Interviewer: The target is a PadR family transcriptional regulator from Acaryochloris: MSELNLRLTPNQEVILAALRLHRRYGLEILAAIENSGGKQIGFNSLYPNLKKLEHKGLVQSEWGDEPPEEHSGARRKYYRITDVGIRALDLKQELLAGVSAWIPETEGA

The starting design is a 73-residue minibinder: ERRRRRRRLVIAAKLLLVLQSDDDELFDRLKEENPEAVASFLEGDDEDGEFFRLVSEASPEDYAEAMDWLRSQ

Folding the sequences together gives this model.
Amino acid sequence: MSELNLRLTPNQEVILAALRLHRRYGLEILAAIENSGGKQIGFNSLYPNLKKLEHKGLVQSEWGDEPPEEHSGARRKYYRITDVGIRALDLKQELLAGVSAWIPETEGA
Amino acid sequence: ERRRRRRRLVIAAKLLLVLQSDDDELFDRLKEENPEAVASFLEGDDEDGEFFRLVSEASPEDYAEAMDWLRSQ
């Protein structure tokens, strides 16, 4: 467990970000990224990366509620970020903040 | 060697199609049939890693074979 690689590729990073506040199904993840100005991610990249993130314990899948109609064809599989996934995003933000704020020890007077 | 590479291309195509279908039973069956390849494809994170490379290289014939497998399940 502690050996889990918390490294994120750029695509994995935006996918996790899309899941940080909301569970989402696949097309909704794509929409969140595209509507926020992100690079378009295709199905060839989305679902493999979701599976890799799930394999690493950063994402979980779950089935959503069905409409109360007669057929179950509208049921959707949702993805949710895990606590470990949130930590991975927080580590990235901490790195960026630290780099931004860094000052050499020998400051001028 | 050439035949072994072609088999691996077909497995990658199968995995892509299975993942796009979001079908856990199909995924489990593919993993049972090809445990080493599936494990290897999932462990790599790089966008230019083995899985994504094979998916981009797979021919229409490789994808047709993968689709035939899906239909037989």
């Amino acid at each position: 467990m502690s050996e889990l690689n918390l490294r994120l590729t750029p695509n994995q990073e935006v996918i996790l970000a899309a899941l940080r506040l909301h569970r989402r199904y696949g097309l909704e993840i794509l929409a969140a990224i595209e509507n926020s100005g992100g690079k378009q991610i295709g199905f060839n990249s989305l679902y493999p990366n979701l599976k890799k993130l799930e394999h690493k314990g950063l994402v979980q899948s779950e089935w959503g509620d069905e409409p109360p109609e007669e057929h179950s064809g509208a049921r959707r599989k949702y993805y949710r970020i895990t606590d470990v996934g949130i930590r991975a995003l927080d580590l990235k933000q901490e790195l960026l903040a630290g780099v931004s704020a860094w000052i050499p020890e020998t400051e001028g007077a | 060697e050439r035949r072994r590479r072609r088999r691996r291309l077909v497995i990658a195509a199968k995995l892509l199609l299975v993942l796009q279908s979001d079908d856990d039973e199909l995924f489990d069956r593919l993993k049972e049939e090809n445990p080493e390849a599936v494990a290897s494809f999932l462990e790599g994170d790089d966008e230019d890693g083995e899985f994504f490379r094979l998916v981009s290289e797979a021919s229409p014939e490789d994808y047709a074979e993968a689709m035939d497998w899906l239909r037989s399940q």

Where do they meet?

Designer: At a mostly helical site, where the target's F43, Y47 and P48 offer nonpolar surface among polar N11, N44 and N49 and positively charged K51, K52, K56 and K77. The binder covers it with four helices and two acidic loops. Nothing here is measured; all structures and effects on binding are predictions.

Interviewer: I'm curious whether the binder mutation L19W leaves the target bound more firmly than the starting design does.

Designer: No, less firmly, by prediction. L19, in the binder's first helix, rests against the target's Y47, P48 and K51. With tryptophan, the binder has no reliable placement, perhaps because the double ring is too bulky for that spot.

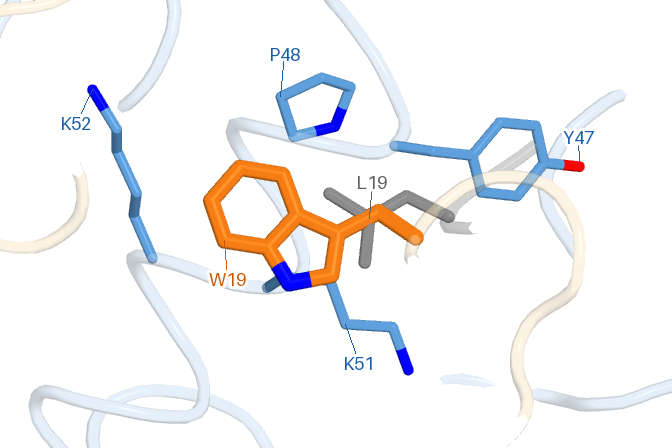
L19W beside target Y47, P48, K51 and K52, with the old side chain gray, the new one orange and target residues blue. Each close-up shows one of several predicted models, with close polar atoms joined by dashes; some don't hold up in repeat predictions, and the text doesn't count them.

Interviewer: If Q20A were adopted, would it be worth keeping?

Designer: No, predicted binding declines. Q20, also in the first helix, touches target F43 and hydrogen-bonds to target N44. Alanine has neither the reach nor the amide for this, which may be why the complex becomes uncertain.

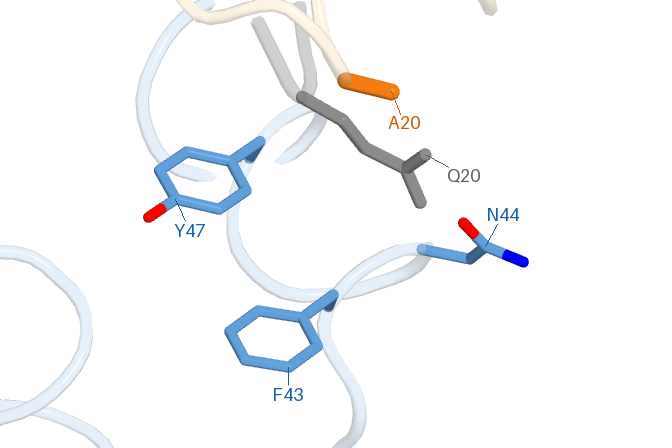
Q20A with target F43, N44 and Y47.

Interviewer: Classify the effect of Q20D on affinity: enhancing, neutral or detrimental?

Designer: Strongly detrimental in the prediction, with no dependable binding arrangement. Aspartate is polar, but it is shorter than glutamine, charged, and lacks a side-chain hydrogen-bond donor. It probably cannot reproduce the link to target N44.

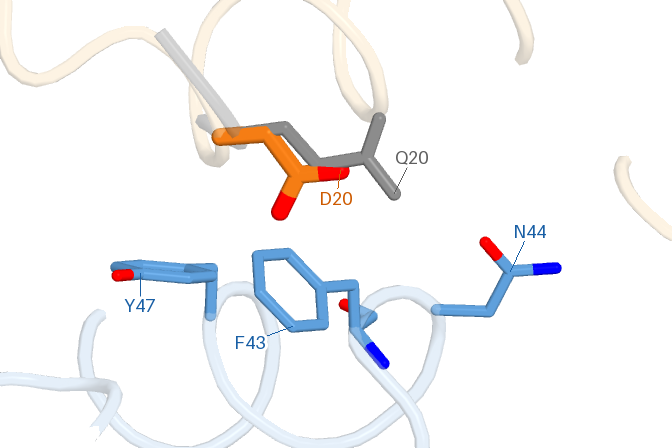
Q20D laid onto the earlier design's pose, near target F43, N44 and Y47.

Interviewer: Is the E32R variant going to bind the target worse?

Designer: No, it is predicted to bind better, and it becomes the running best. Position 32, in the binder's second helix, makes no lasting contact with the target as either residue, so the contacts don't explain the gain.

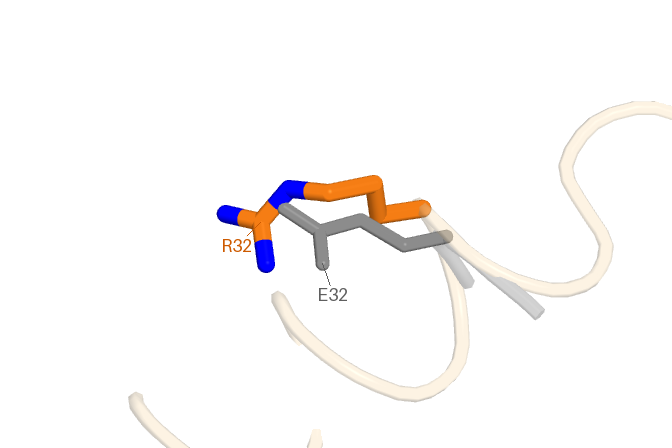
E32R, with no target residue close enough to draw.

Interviewer: Predict the direction in which D45E shifts affinity.

Designer: Downward; expected affinity drops sharply. D45, in the loop after the binder's third helix, forms a salt bridge with target K56. Glutamate keeps the charge and adds just one methylene, yet the binder no longer settles convincingly on the target. That suggests geometry matters here beyond charge.

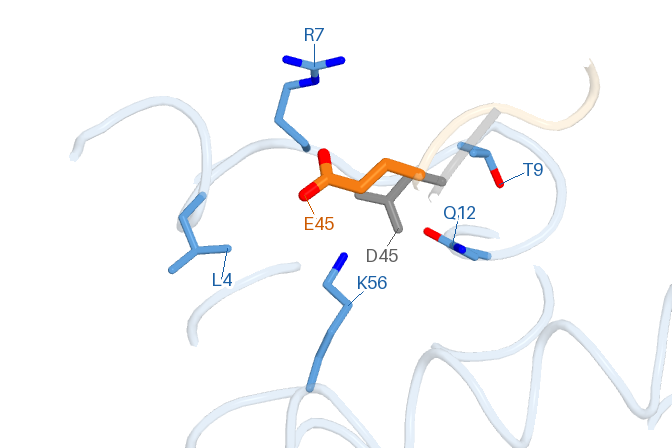
D45E with target L4, R7, T9, Q12 and K56.

Interviewer: Is the F52L variant worse at binding than the running best?

Designer: Yes, far worse as modelled. F52, in the binder's fourth helix, lies against target P48 and K52. A flat aromatic face suits a proline ring and a lysine's hydrocarbon stem. Leucine presumably covers them less well, and the docking becomes unreliable.

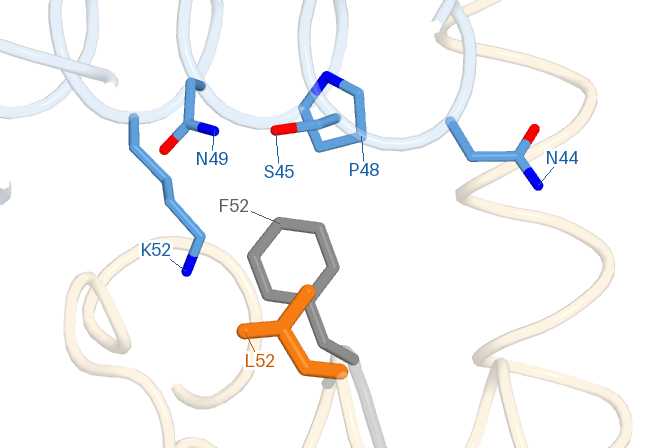
F52L laid onto the earlier design's pose, near target N44, S45, P48, N49 and K52.

Interviewer: Does L19F leave the target bound more firmly than the running best does?

Designer: No, about as firmly, by prediction, so leucine stays. Phenylalanine touches the same target residues, Y47, P48 and K51. Elsewhere, binder D24 gains a salt bridge to target K51 and binder F41 meets target P48 and K52, while binder L16 leaves P48 and binder E47 loses hydrogen bonds to target S45 and N49. These shifts may cancel out.

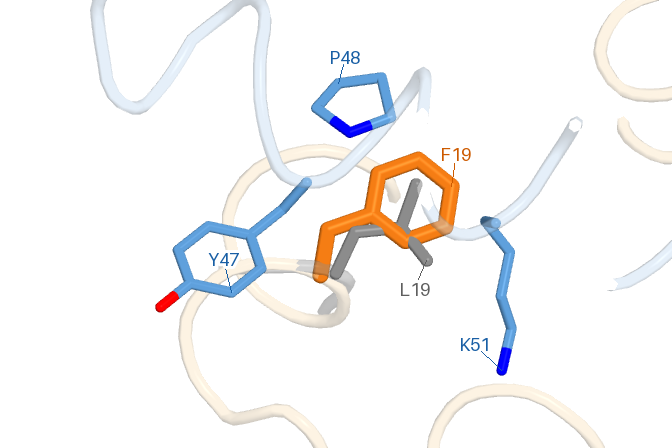
L19F with target Y47, P48 and K51.

Interviewer: Would D22E be worth keeping for binding purposes?

Designer: Yes, predicted binding improves greatly, and it joins E32R in the running best. D22, in the loop after the binder's first helix, touches target K77, forms a salt bridge with it and hydrogen-bonds to target Y79. E22 keeps the Y79 bond, trades the salt bridge for a backbone hydrogen bond with K77, and nestles against target Y47, K77 and Y79. The extra methylene seems to let it reach along the tyrosine rings.

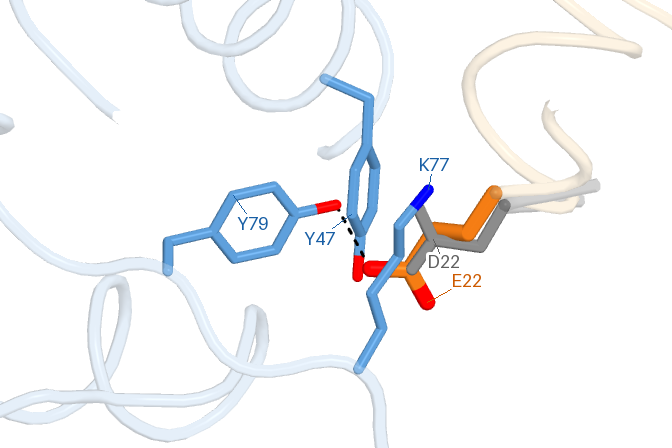
D22E with target Y47, K77 and Y79.

Interviewer: How would you classify L19I: enhancing, neutral or detrimental?

Designer: Detrimental, with a large computed loss. Isoleucine still meets target Y47, P48 and K51, so the contacts don't show why. Unlike leucine and phenylalanine, it branches right next to the backbone, which may strain the helix or spoil the fit.

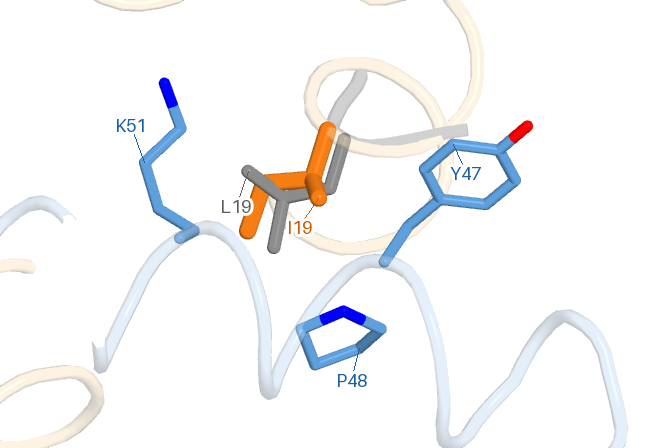
L19I with target Y47, P48 and K51.

Interviewer: Is the E47D variant going to bind worse?

Designer: No, better, the prediction says, so it is carried forward too. In the binder's loop, E47 touches target N11 and hydrogen-bonds to target N11 and N49. D47 gives up N49 but contacts and hydrogen-bonds to target T9 and N11, including the backbone of N11. The shorter side chain probably holds its carboxylate well for these donors. Binder F41 also gains contact with target P48, K51 and K52, while binder L42 leaves K51.

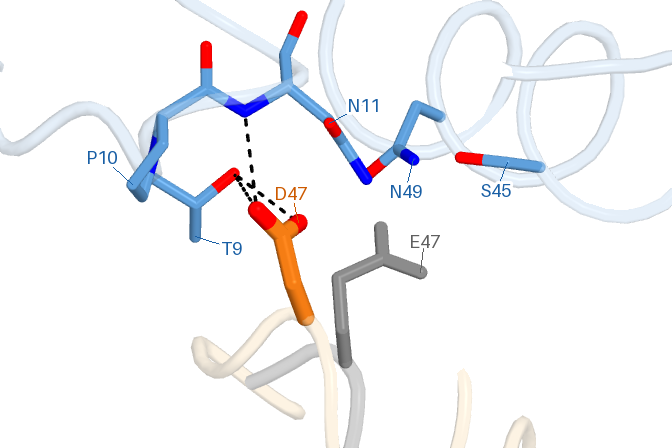
E47D with target T9, P10, N11, S45 and N49.

Interviewer: In which direction does D45Q shift affinity?

Designer: Steeply downward, as modelled. In the running best, binder D45 forms salt bridges with target R7 and K56, plus a backbone hydrogen bond with that arginine. Neutral glutamine only grazes target R7, T9 and Q12, and binder F41 loses its packing against target P48, K51 and K52. Since glutamate also fares badly, the position appears to need aspartate's short length, probably along with its charge.

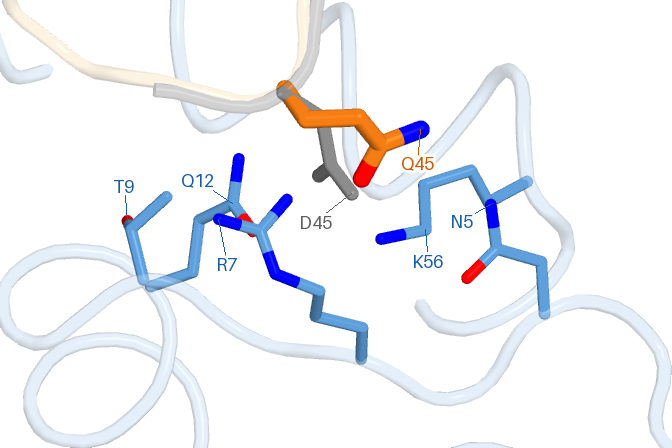
D45Q with target N5, R7, T9, Q12 and K56.

Interviewer: Is the Q20L design worse at binding than the running best?

Designer: Yes, it is expected to be much worse. Binder Q20 now leans on target Y47 and still hydrogen-bonds to target N44. Leucine offers similar bulk without a polar group, and no trustworthy complex emerges. Taken with alanine and aspartate, this points to a need for glutamine's reach and amide together.

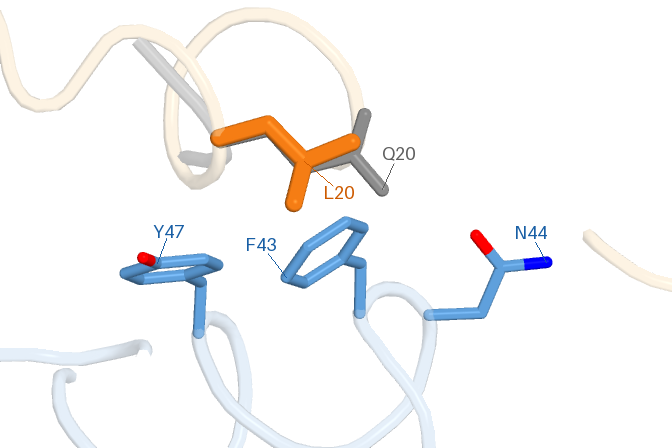
Q20L laid onto the earlier design's pose, near target F43, N44 and Y47.

Interviewer: I'd like your view on R7E, at the binder's own R7. Is the target held more firmly?

Designer: No, less firmly, by prediction. Neither residue at this first-helix position touches the target consistently. Elsewhere, binder D24 loses its salt bridge to target K51 and binder F41 leaves target P48 and K51, though binder L42 regains K51. The effect seems indirect, and extra negative charge is no sure benefit, even against a lysine-rich site.

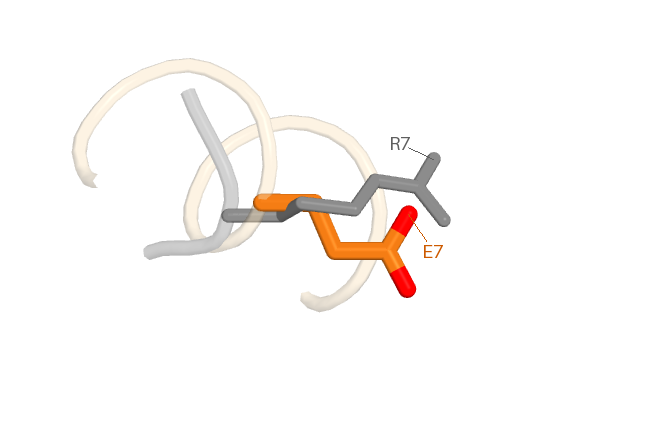
Binder R7E, with no target residue near enough to show.

Interviewer: If F27V were adopted, would it be worth keeping?

Designer: No, computed binding declines severely. F27, in the binder's second helix, presses against target K51, which valine hardly reaches. Binder F41 also loses its packing against target P48, K51 and K52, while binder L42 picks up K51. The large ring likely both covers the lysine's stem and supports its neighbours.

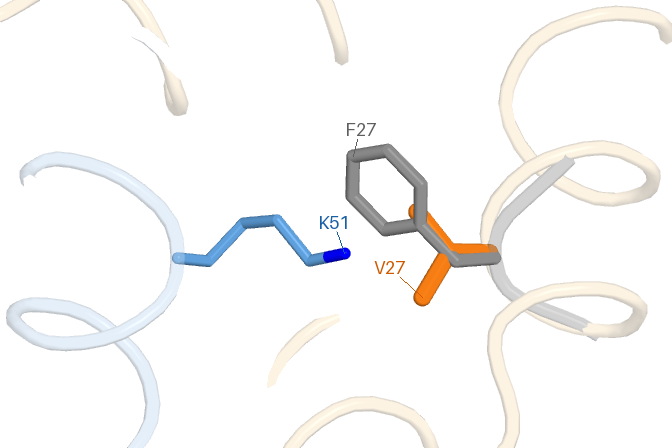
F27V with target K51.

Interviewer: Is D47L enhancing, neutral or detrimental for affinity?

Designer: Highly detrimental, according to the prediction. Leucine's side chain cannot make the hydrogen bonds that binder D47 forms with target T9 and N11, and the binder's position becomes uncertain. A greasy group is probably a poor partner for this polar patch.

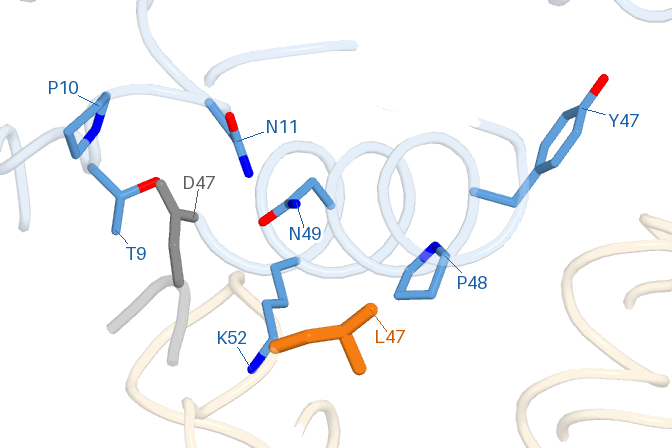
D47L laid onto the earlier design's pose, near target T9, P10, N11, Y47, P48, N49 and K52.

Interviewer: Is the E22R variant going to bind the target worse?

Designer: Yes, far worse, by prediction. Binder E22 fits against target Y47, K77 and Y79, whereas arginine yields no clear bound arrangement. A longer, positive side chain beside K77 plausibly brings both crowding and repulsion.

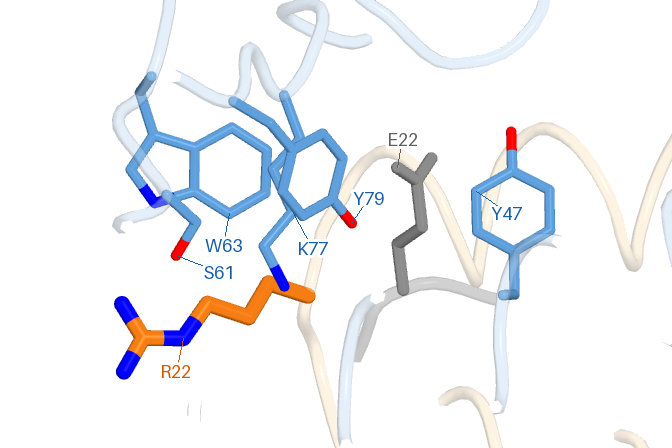
E22R with target Y47, S61, W63, K77 and Y79.

Interviewer: Which design is best overall?

Designer: The one carrying D22E/E32R/E47D. It is predicted to bind far better than the start, with a confidently modelled interface. Its sequence is: ERRRRRRRLVIAAKLLLVLQSEDDELFDRLKRENPEAVASFLEGDDDDGEFFRLVSEASPEDYAEAMDWLRSQ

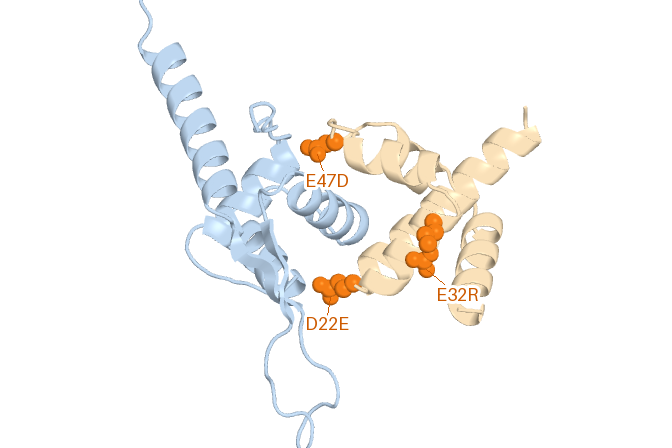
The whole final complex, with the target pale blue, the binder pale orange and the D22E/E32R/E47D side chains as orange spheres.

Interviewer: So what does this target want from a binder?

Designer: The predictions favor a nonpolar centre over the target's Y47, P48 and the stems of K51 and K52, supplied by binder L16, L19, F27, F41, F51 and F52. Positions 27 and 52 do better with phenylalanine than with the smaller replacements tried. Position 19 accepts leucine or phenylalanine, but suffers with tryptophan and especially isoleucine.

Around that centre, they favor polar side chains of particular lengths: glutamine at 20 for target N44, glutamate at 22 for target Y47, K77 and Y79, aspartate at 45 for target R7 and K56, and aspartate at 47 for target T9 and N11. Binder D24 adds salt bridges to target K51 and K77, and binder D46 to target R7. Away from the interface, arginine is preferred to glutamate at binder positions 7 and 32, for unclear reasons.

They argue against leucine at 20 or 47, arginine at 22, and treating aspartate and glutamate as interchangeable: the longer acid is favored at 22, the shorter at 45 and 47.